Mutations in a minibinder against a microsporidian high mobility group protein

The target was the high mobility group protein from Microsporidia.

Target sequence: MVTEKSKKPRSKTAVKRRKDPNAPKKPMSGYFIFGQEQRKKNEELSRLPVADQGRAISEMWKKLSDEEREEYNKISNRERELYQARIEEYKKSDEYHNHLEKVAADEAAAGKKKKGIKKVTGYNEFFKAVRKAVSEENPSFTMMETTSAVAKRWKELSEDEKAVYNKIAEEKNVKAGLVGG

Starting binder sequence: SALAEDAIQNADWLLDMLDDVDEDQLLQVVADAVGIMHMVFDLRSKDPRAARRLRRRRRRLVRRLRRAFRRR

Here is the predicted structure of the unmutated complex.
Amino acid sequence: MVTEKSKKPRSKTAVKRRKDPNAPKKPMSGYFIFGQEQRKKNEELSRLPVADQGRAISEMWKKLSDEEREEYNKISNRERELYQARIEEYKKSDEYHNHLEKVAADEAAAGKKKKGIKKVTGYNEFFKAVRKAVSEENPSFTMMETTSAVAKRWKELSEDEKAVYNKIAEEKNVKAGLVGG
Amino acid sequence: SALAEDAIQNADWLLDMLDDVDEDQLLQVVADAVGIMHMVFDLRSKDPRAARRLRRRRRRLVRRLRRAFRRR
């Protein structure tokens, strides 16, 4: 199943890398704690389809006394308070900052074509050069109509004219480090 | 009611957990979300404001769970 930690299917792998294994664990609710206990006590419950487990556990929770539910909620509330203190301390640590740097690097790699570092095409350069003129010549155009008019002009350029814009884009991509030059 | 406020609190805590859920906890989170939806049905006549609040949490839970399963 898992072939390797490789960075191949970028969309799936990149999203999976956002979890912080060093972060303090989030507290469980009283209801969640109760559900774990019921599953441990009753193996037949844990073998039911997931939806049936949920319905059964909700019925059991509703039948508890207010005092019994309060006991679970007291445990949970105390753990939440401790968690808040732990998470504030963790955010000061080197481990947290290292994780933030890793997430930022992974997101940059995964979204390089869509984020702050994107490849520029000759069409994009052409669009920038003529968009204002098209809008001024056609003040009633929507953004979509302007885009269509620019695209039509691009198709009408000769290959030599397109090459001018393609070269500009290539030079910008090399300068930005997106291609090896 | 006390039960309604418990349900709302538990829904909010499930939403908090979804930011950092382990793979082995995911099925229990689904079961608990189903349980909260089940309570919405019971509360509609008894505490309609709480039921409305729970339905909003339910919609958020469903959206977040669909996202979590797509990543797997």
């Amino acid at each position: 199943m898992v072939t390797e930690k490789s960075k191949k299917p970028r969309s799936k792998t990149a999203v999976k890398r956002r979890k912080d294994p060093n972060a303090p664990k989030k507290p469980m609710s009283g209801y969640f704690i109760f559900g774990q206990e019921q599953r441990k006590k009753n193996e037949e419950l844990s073998r039911l389809p997931v939806a049936d487990q949920g319905r059964a556990i909700s019925e059991m929770w509703k039948k508890l006394s207010d005092e019994e539910r309060e006991e679970y909620n007291k445990i949970s509330n105390r753990e939440r308070e401790l968690y808040q203190a732990r998470i504030e301390e963790y955010k000061k640590s080197d481990e947290y900052h290292n994780h933030l740097e890793k997430v930022a690097a992974d997101e940059a790699a995964a979204g390089k074509k869509k984020k702050g570092i994107k490849k520029v095409t000759g069409y994009n350069e052409f669009f920038k050069a003529v968009r204002k003129a098209v809008s001024e010549e056609n003040p009633s155009f929507t953004m979509m109509e302007t885009t269509s008019a620019v695209a039509k002009r691009w198709k009408e350029l000769s290959e030599d004219e397109k090459a001018v814009y393609n070269k500009i884009a290539e030079e910008k991509n090399v300068k930005a480090g997106l291609v090896g030059g | 009611s006390a039960l309604a406020e418990d349900a709302i609190q538990n829904a909010d805590w499930l939403l908090d957990m979804l930011d950092d859920v382990d793979e082995d906890q995911l099925l229990q989170v689904v079961a608990d979300a189903v349980g909260i939806m089940h309570m919405v049905f019971d509360l509609r006549s008894k505490d309609p404001r709480a039921a409305r609040r729970l339905r909003r949490r339910r919609r958020r839970l469903v959206r977040r769970l669909r996202r979590a399963f797509r990543r797997r």

All structures and effects described here were computed from predictions of the binding interface, not measured.

1. Following E23R+Q28M, predicted affinity decreased relative to the starting binder, which remained the parent sequence. In the binder's second helix, Q28 had hydrogen-bonded to target Q36 and the backbone of target F32, whereas E23 had no steady partner. The variant could not be placed reliably. Methionine lacks glutamine's amide, a plausible cost, although the charge reversal may also have mattered.

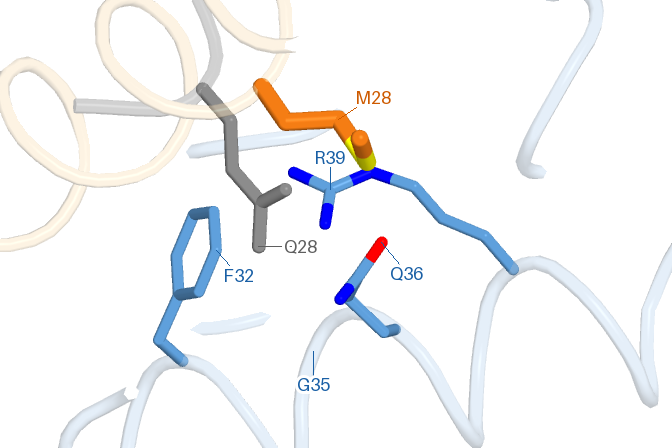
Q28M is shown with target F32, G35, Q36 and R39, with the old side chain in gray, the new one in orange and target residues in blue. These views use one predicted model apiece and draw its polar contacts as dashes; the text follows the consensus of the predictions, so the two can differ.

2. It seemed that D6V+R71K, placed in the parent sequence, was unfavorable to predicted binding. D6, in the binder's first helix, had formed a salt bridge with target R69 and a hydrogen bond with target N73. The variant's position was uncertain, but valine can make neither bond. That probably outweighed the conservative mutation of binder R71, a loop residue without lasting contacts.

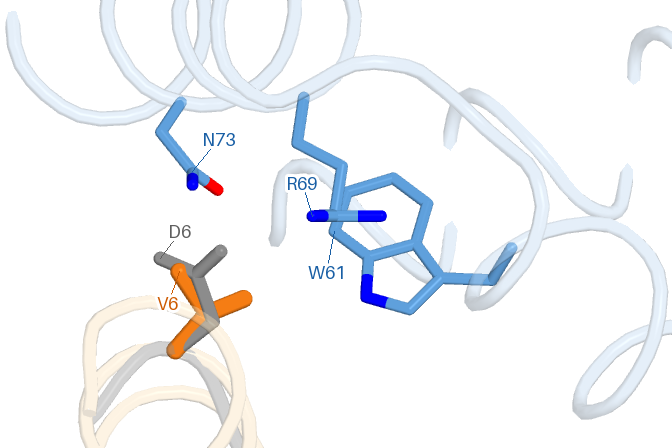
D6V is shown with target W61, R69 and N73.

3. The V21Q+M39W variant's modelled engagement with the target likely faded. Binder M39 had rested against target Y31 and S58; tryptophan kept Y31 and exchanged S58 for W61 and K62. The binder's loop mutation removed a glancing contact with target K19, and binder D6, M17 and D22 each lost an interaction. The bulky indole may have disturbed the fit.

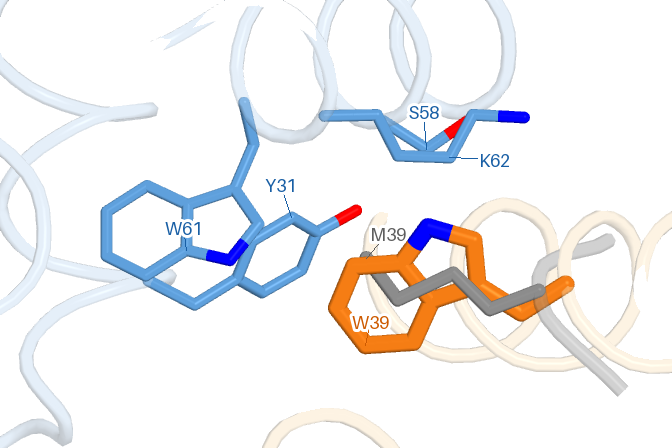
M39W is shown with target Y31, S58, W61 and K62.

4. Predicted affinity following N10F+G35E decreased sharply against the parent sequence. Binder N10 had hydrogen-bonded to target S29 and lain against Y31, while binder G35 had grazed target Y31, G54 and S58. No dependable arrangement emerged for the variant. Phenylalanine removed a polar group, and glutamate perhaps forced a charge into a space with little room for a side chain.

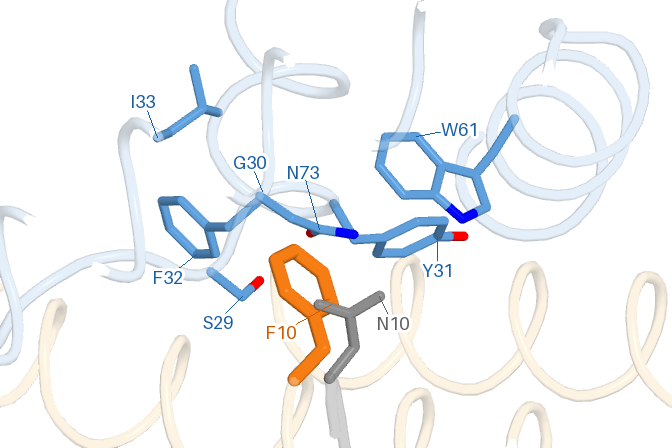
N10F is shown, with the variant laid onto the parent's pose, among target S29, G30, Y31, F32, I33, W61 and N73.

5. In the parent sequence, L3D+Q28L appeared unfavorable to computed binding. Binder L3 had leaned on target K62 and R69, whose long side chains offer nonpolar surface as well as charge. The new contacts were unresolved, but aspartate would presumably cover that surface poorly, and leucine could not reproduce the hydrogen bonds of binder Q28.

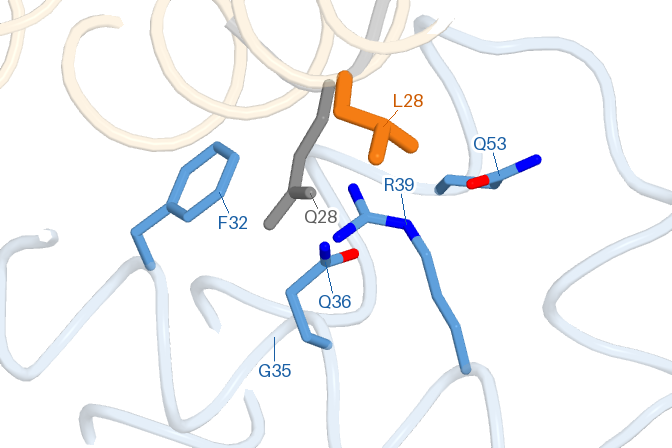
Q28L is shown with target F32, G35, Q36, R39 and Q53.

6. The L3D+A31R variant's predicted engagement likely faded greatly. The small binder residue A31 had sat against target V50, where a long, charged arginine may have been hard to accommodate. The design also gave up binder L3 and yielded no trustworthy binding mode, so the cost could not be apportioned.

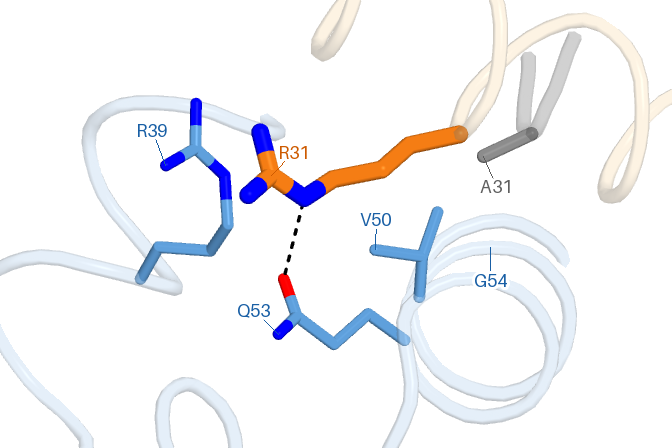
A31R is shown with target R39, V50, Q53 and G54.

7. Following Q28R+R71V, computed affinity decreased from that of the parent sequence. The variant's placement was doubtful, but of the mutated binder residues only Q28 had held steady contacts. Arginine can donate hydrogen bonds, yet it is longer than glutamine and might have been repelled by target R39.

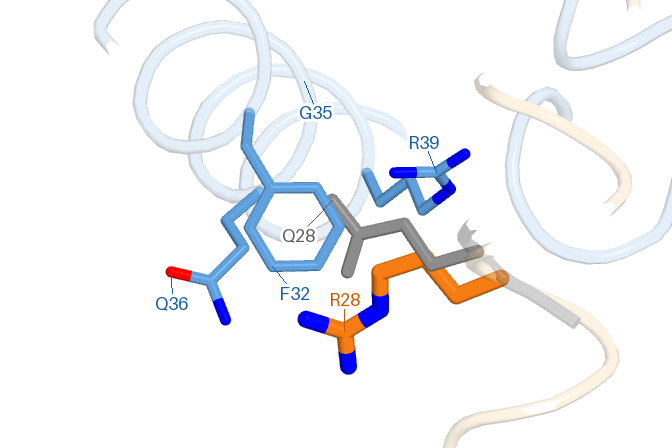
Q28R is shown with target F32, G35, Q36 and R39.

8. It seemed that M17E+D20Y was unfavorable to modelled binding. Binder M17 had touched target F32, and the binder's loop residue D20 had lain against target K26. The prediction left the new geometry unsettled. A carboxylate beside an aromatic ring and the loss of one beside a lysine could each have been costly.

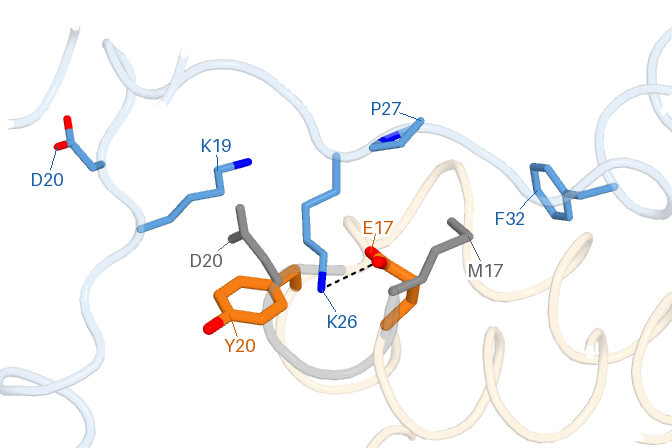
Binder mutations M17E+D20Y are shown with the target's K19, D20, K26, P27 and F32.

9. The N10D+E23W variant's engagement was predicted to fade markedly, and the complex could not be modelled with confidence. Aspartate preserved the size of binder N10 but replaced its hydrogen-bond donor with a negative charge, which may have suited the site at target S29 and Y31 poorly. An effect of the added tryptophan could not be excluded.

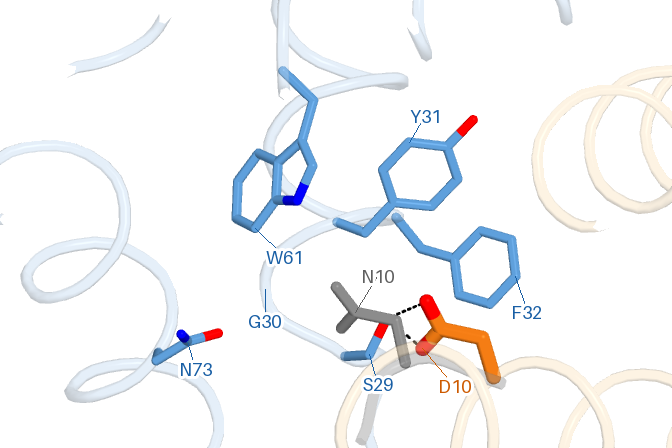
N10D is shown with target S29, G30, Y31, F32, W61 and N73.

10. Predicted affinity following N10Q+L27E increased greatly, and this design became the parent sequence. Binder Q10 retained the contacts with target S29 and Y31, added hydrogen bonds to N73 and the Y31 backbone, and reached W61. Binder E27 lay against target V50 as leucine had. As the pose shifted, binder W13 traded target M28 for N73, and binder M39 gained target K62. Glutamine's extra methylene probably brought its amide within reach of new partners, though neither mutation was tested alone.

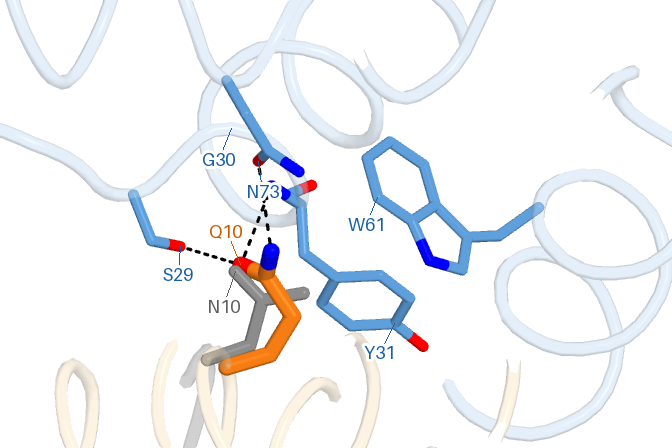
N10Q is shown with target S29, G30, Y31, W61 and N73.

11. Placed in the new parent sequence, M17L+E27Y seemed unfavorable to predicted binding. Binder L17 kept target F32 but lost M28, perhaps because leucine reaches less far than methionine, while binder Y27 still met target V50. The binder also moved, and despite some new contacts its Q28 lost the hydrogen bond to the backbone of target F32.

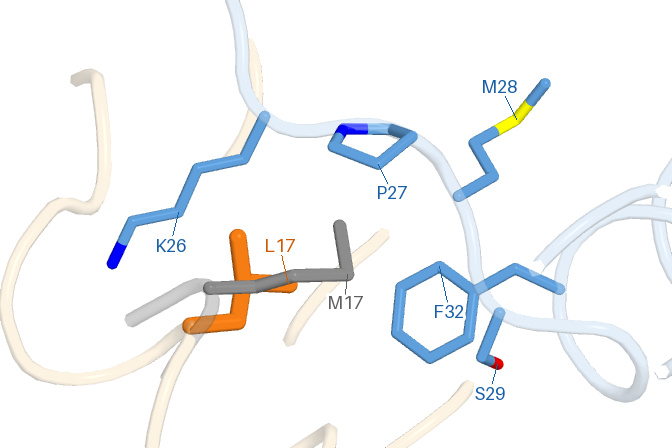
M17L is shown with target K26, P27, M28, S29 and F32.

12. The L3E+H38F variant's computed engagement likely faded. Binder E3 only brushed target K62, where leucine had covered both K62 and R69. In the second helix, binder F38 stayed against target R55 but lacked histidine's hydrogen bond to target E59. Either loss might explain the decline, as might the shift that drew binder M39 away from target W61 and K62.

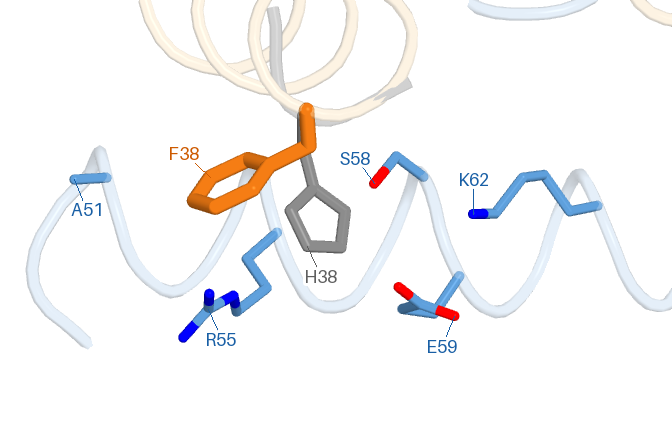
H38F is shown with target A51, R55, S58, E59 and K62.

13. Following L3Q+Q10H, predicted affinity decreased steeply relative to the parent sequence. Binder Q3 lost target R69 and scarcely reached K62. Binder H10 kept the bond to target S29 and lay against Y31 and F32, but lost W61 and the bonds to N73 and the Y31 backbone. Binder D6 also parted from target W61 as the pose changed. The rigid imidazole apparently could not serve all the partners of the flexible amide.

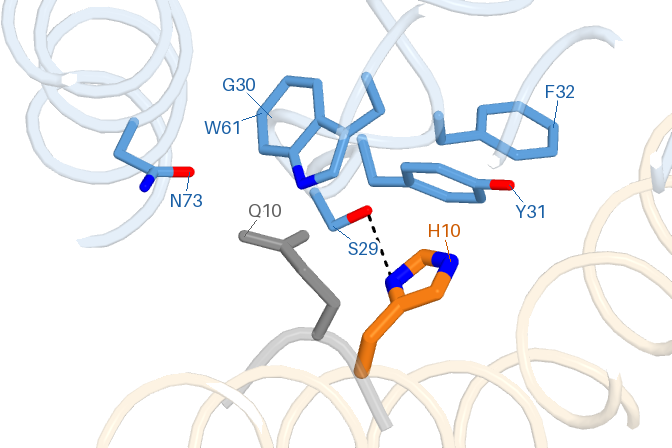
Q10H is shown with target S29, G30, Y31, F32, W61 and N73.

14. It seemed that L3F+V34Y was favorable to predicted binding, and both mutations entered the parent sequence. Binder F3 preserved the packing against target K62 and R69. Whereas binder V34 had met only target A51, tyrosine also reached V50, M144 and E145 and hydrogen-bonded to T142. Its ring and hydroxyl thus bridged target segments far apart in sequence, a plausible source of the gain, though binder F3 may have contributed. In the shifted pose, binder W13 left target N73, S76 and R80 for M28, F32 and the P27 backbone.

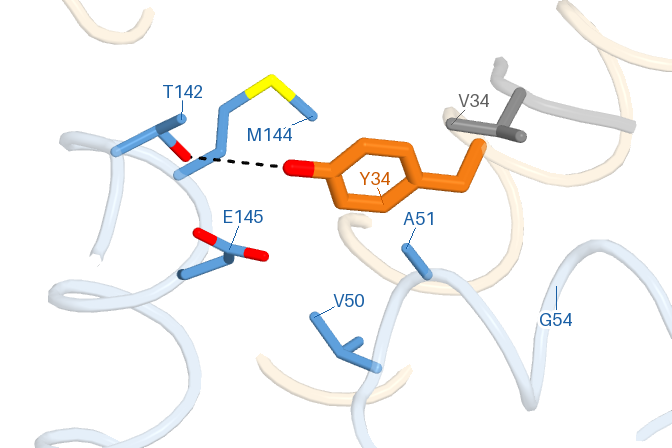
V34Y is shown, with the earlier binder laid onto the variant's pose, among target V50, A51, G54, T142, M144 and E145.

15. The Q28S+F41E variant's modelled engagement likely faded against that parent sequence. Binder S28 still touched target F32 and formed a hydrogen bond to Q36, but lost the bond to the F32 backbone, presumably because serine was too short. Binder position 41 had no stable target contact before or after, so any effect there went unexplained by contacts. The pose shifted, and binder W13 lost target P27, M28 and F32 while regaining N73.

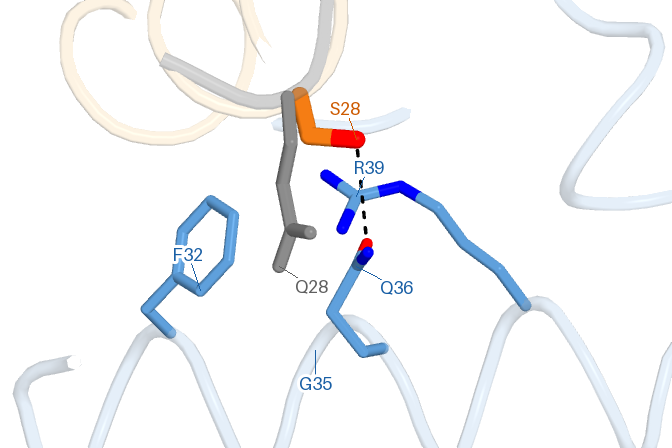
Q28S is shown with target F32, G35, Q36 and R39.

Design 14, carrying L3F+N10Q+L27E+V34Y, was the best overall. Its interface was confidently modelled, and its predicted binding was far better than that of the starting binder.

Final binder sequence: SAFAEDAIQQADWLLDMLDDVDEDQLEQVVADAYGIMHMVFDLRSKDPRAARRLRRRRRRLVRRLRRAFRRR

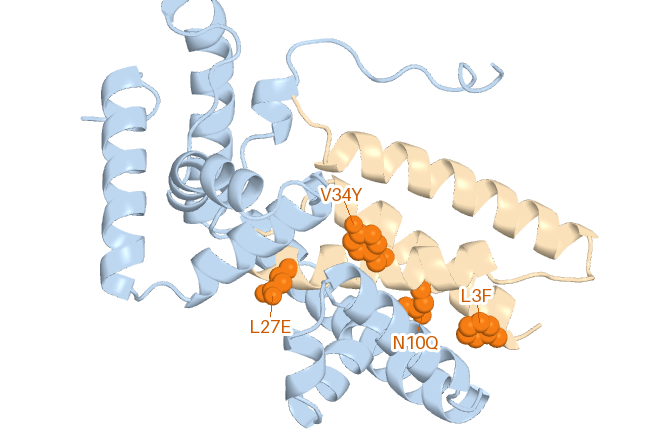
The whole final complex is shown with the target in pale blue, the binder in pale orange and the side chains that differ from the start as orange spheres.

Along the binder's first helix, the predictions favored leucine or phenylalanine at position 3 against target K62 and R69, aspartate at 6 to bond with target W61 and N73, and glutamine at 10 to link target S29, N73 and the Y31 backbone. Along the second helix, they favored glutamine at 28 for the backbone of target F32, tyrosine at 34 between target A51 and M144, histidine at 38 for target E59, and methionine at 39 against target Y31. In the final model, binder E27 and D42 formed salt bridges with target K155 and K62, respectively, while binder W13, L26, V30, L65 and F69 supplied nonpolar packing.

The predictions disfavored designs with acidic or polar residues at binder position 3, valine at 6, phenylalanine, aspartate or histidine at 10, long charged side chains at 31 or 35, phenylalanine at 38, tryptophan at 39, or any tested replacement of M17, D20 or Q28. Because the mutations always came in pairs, each preference at a single position remained an inference.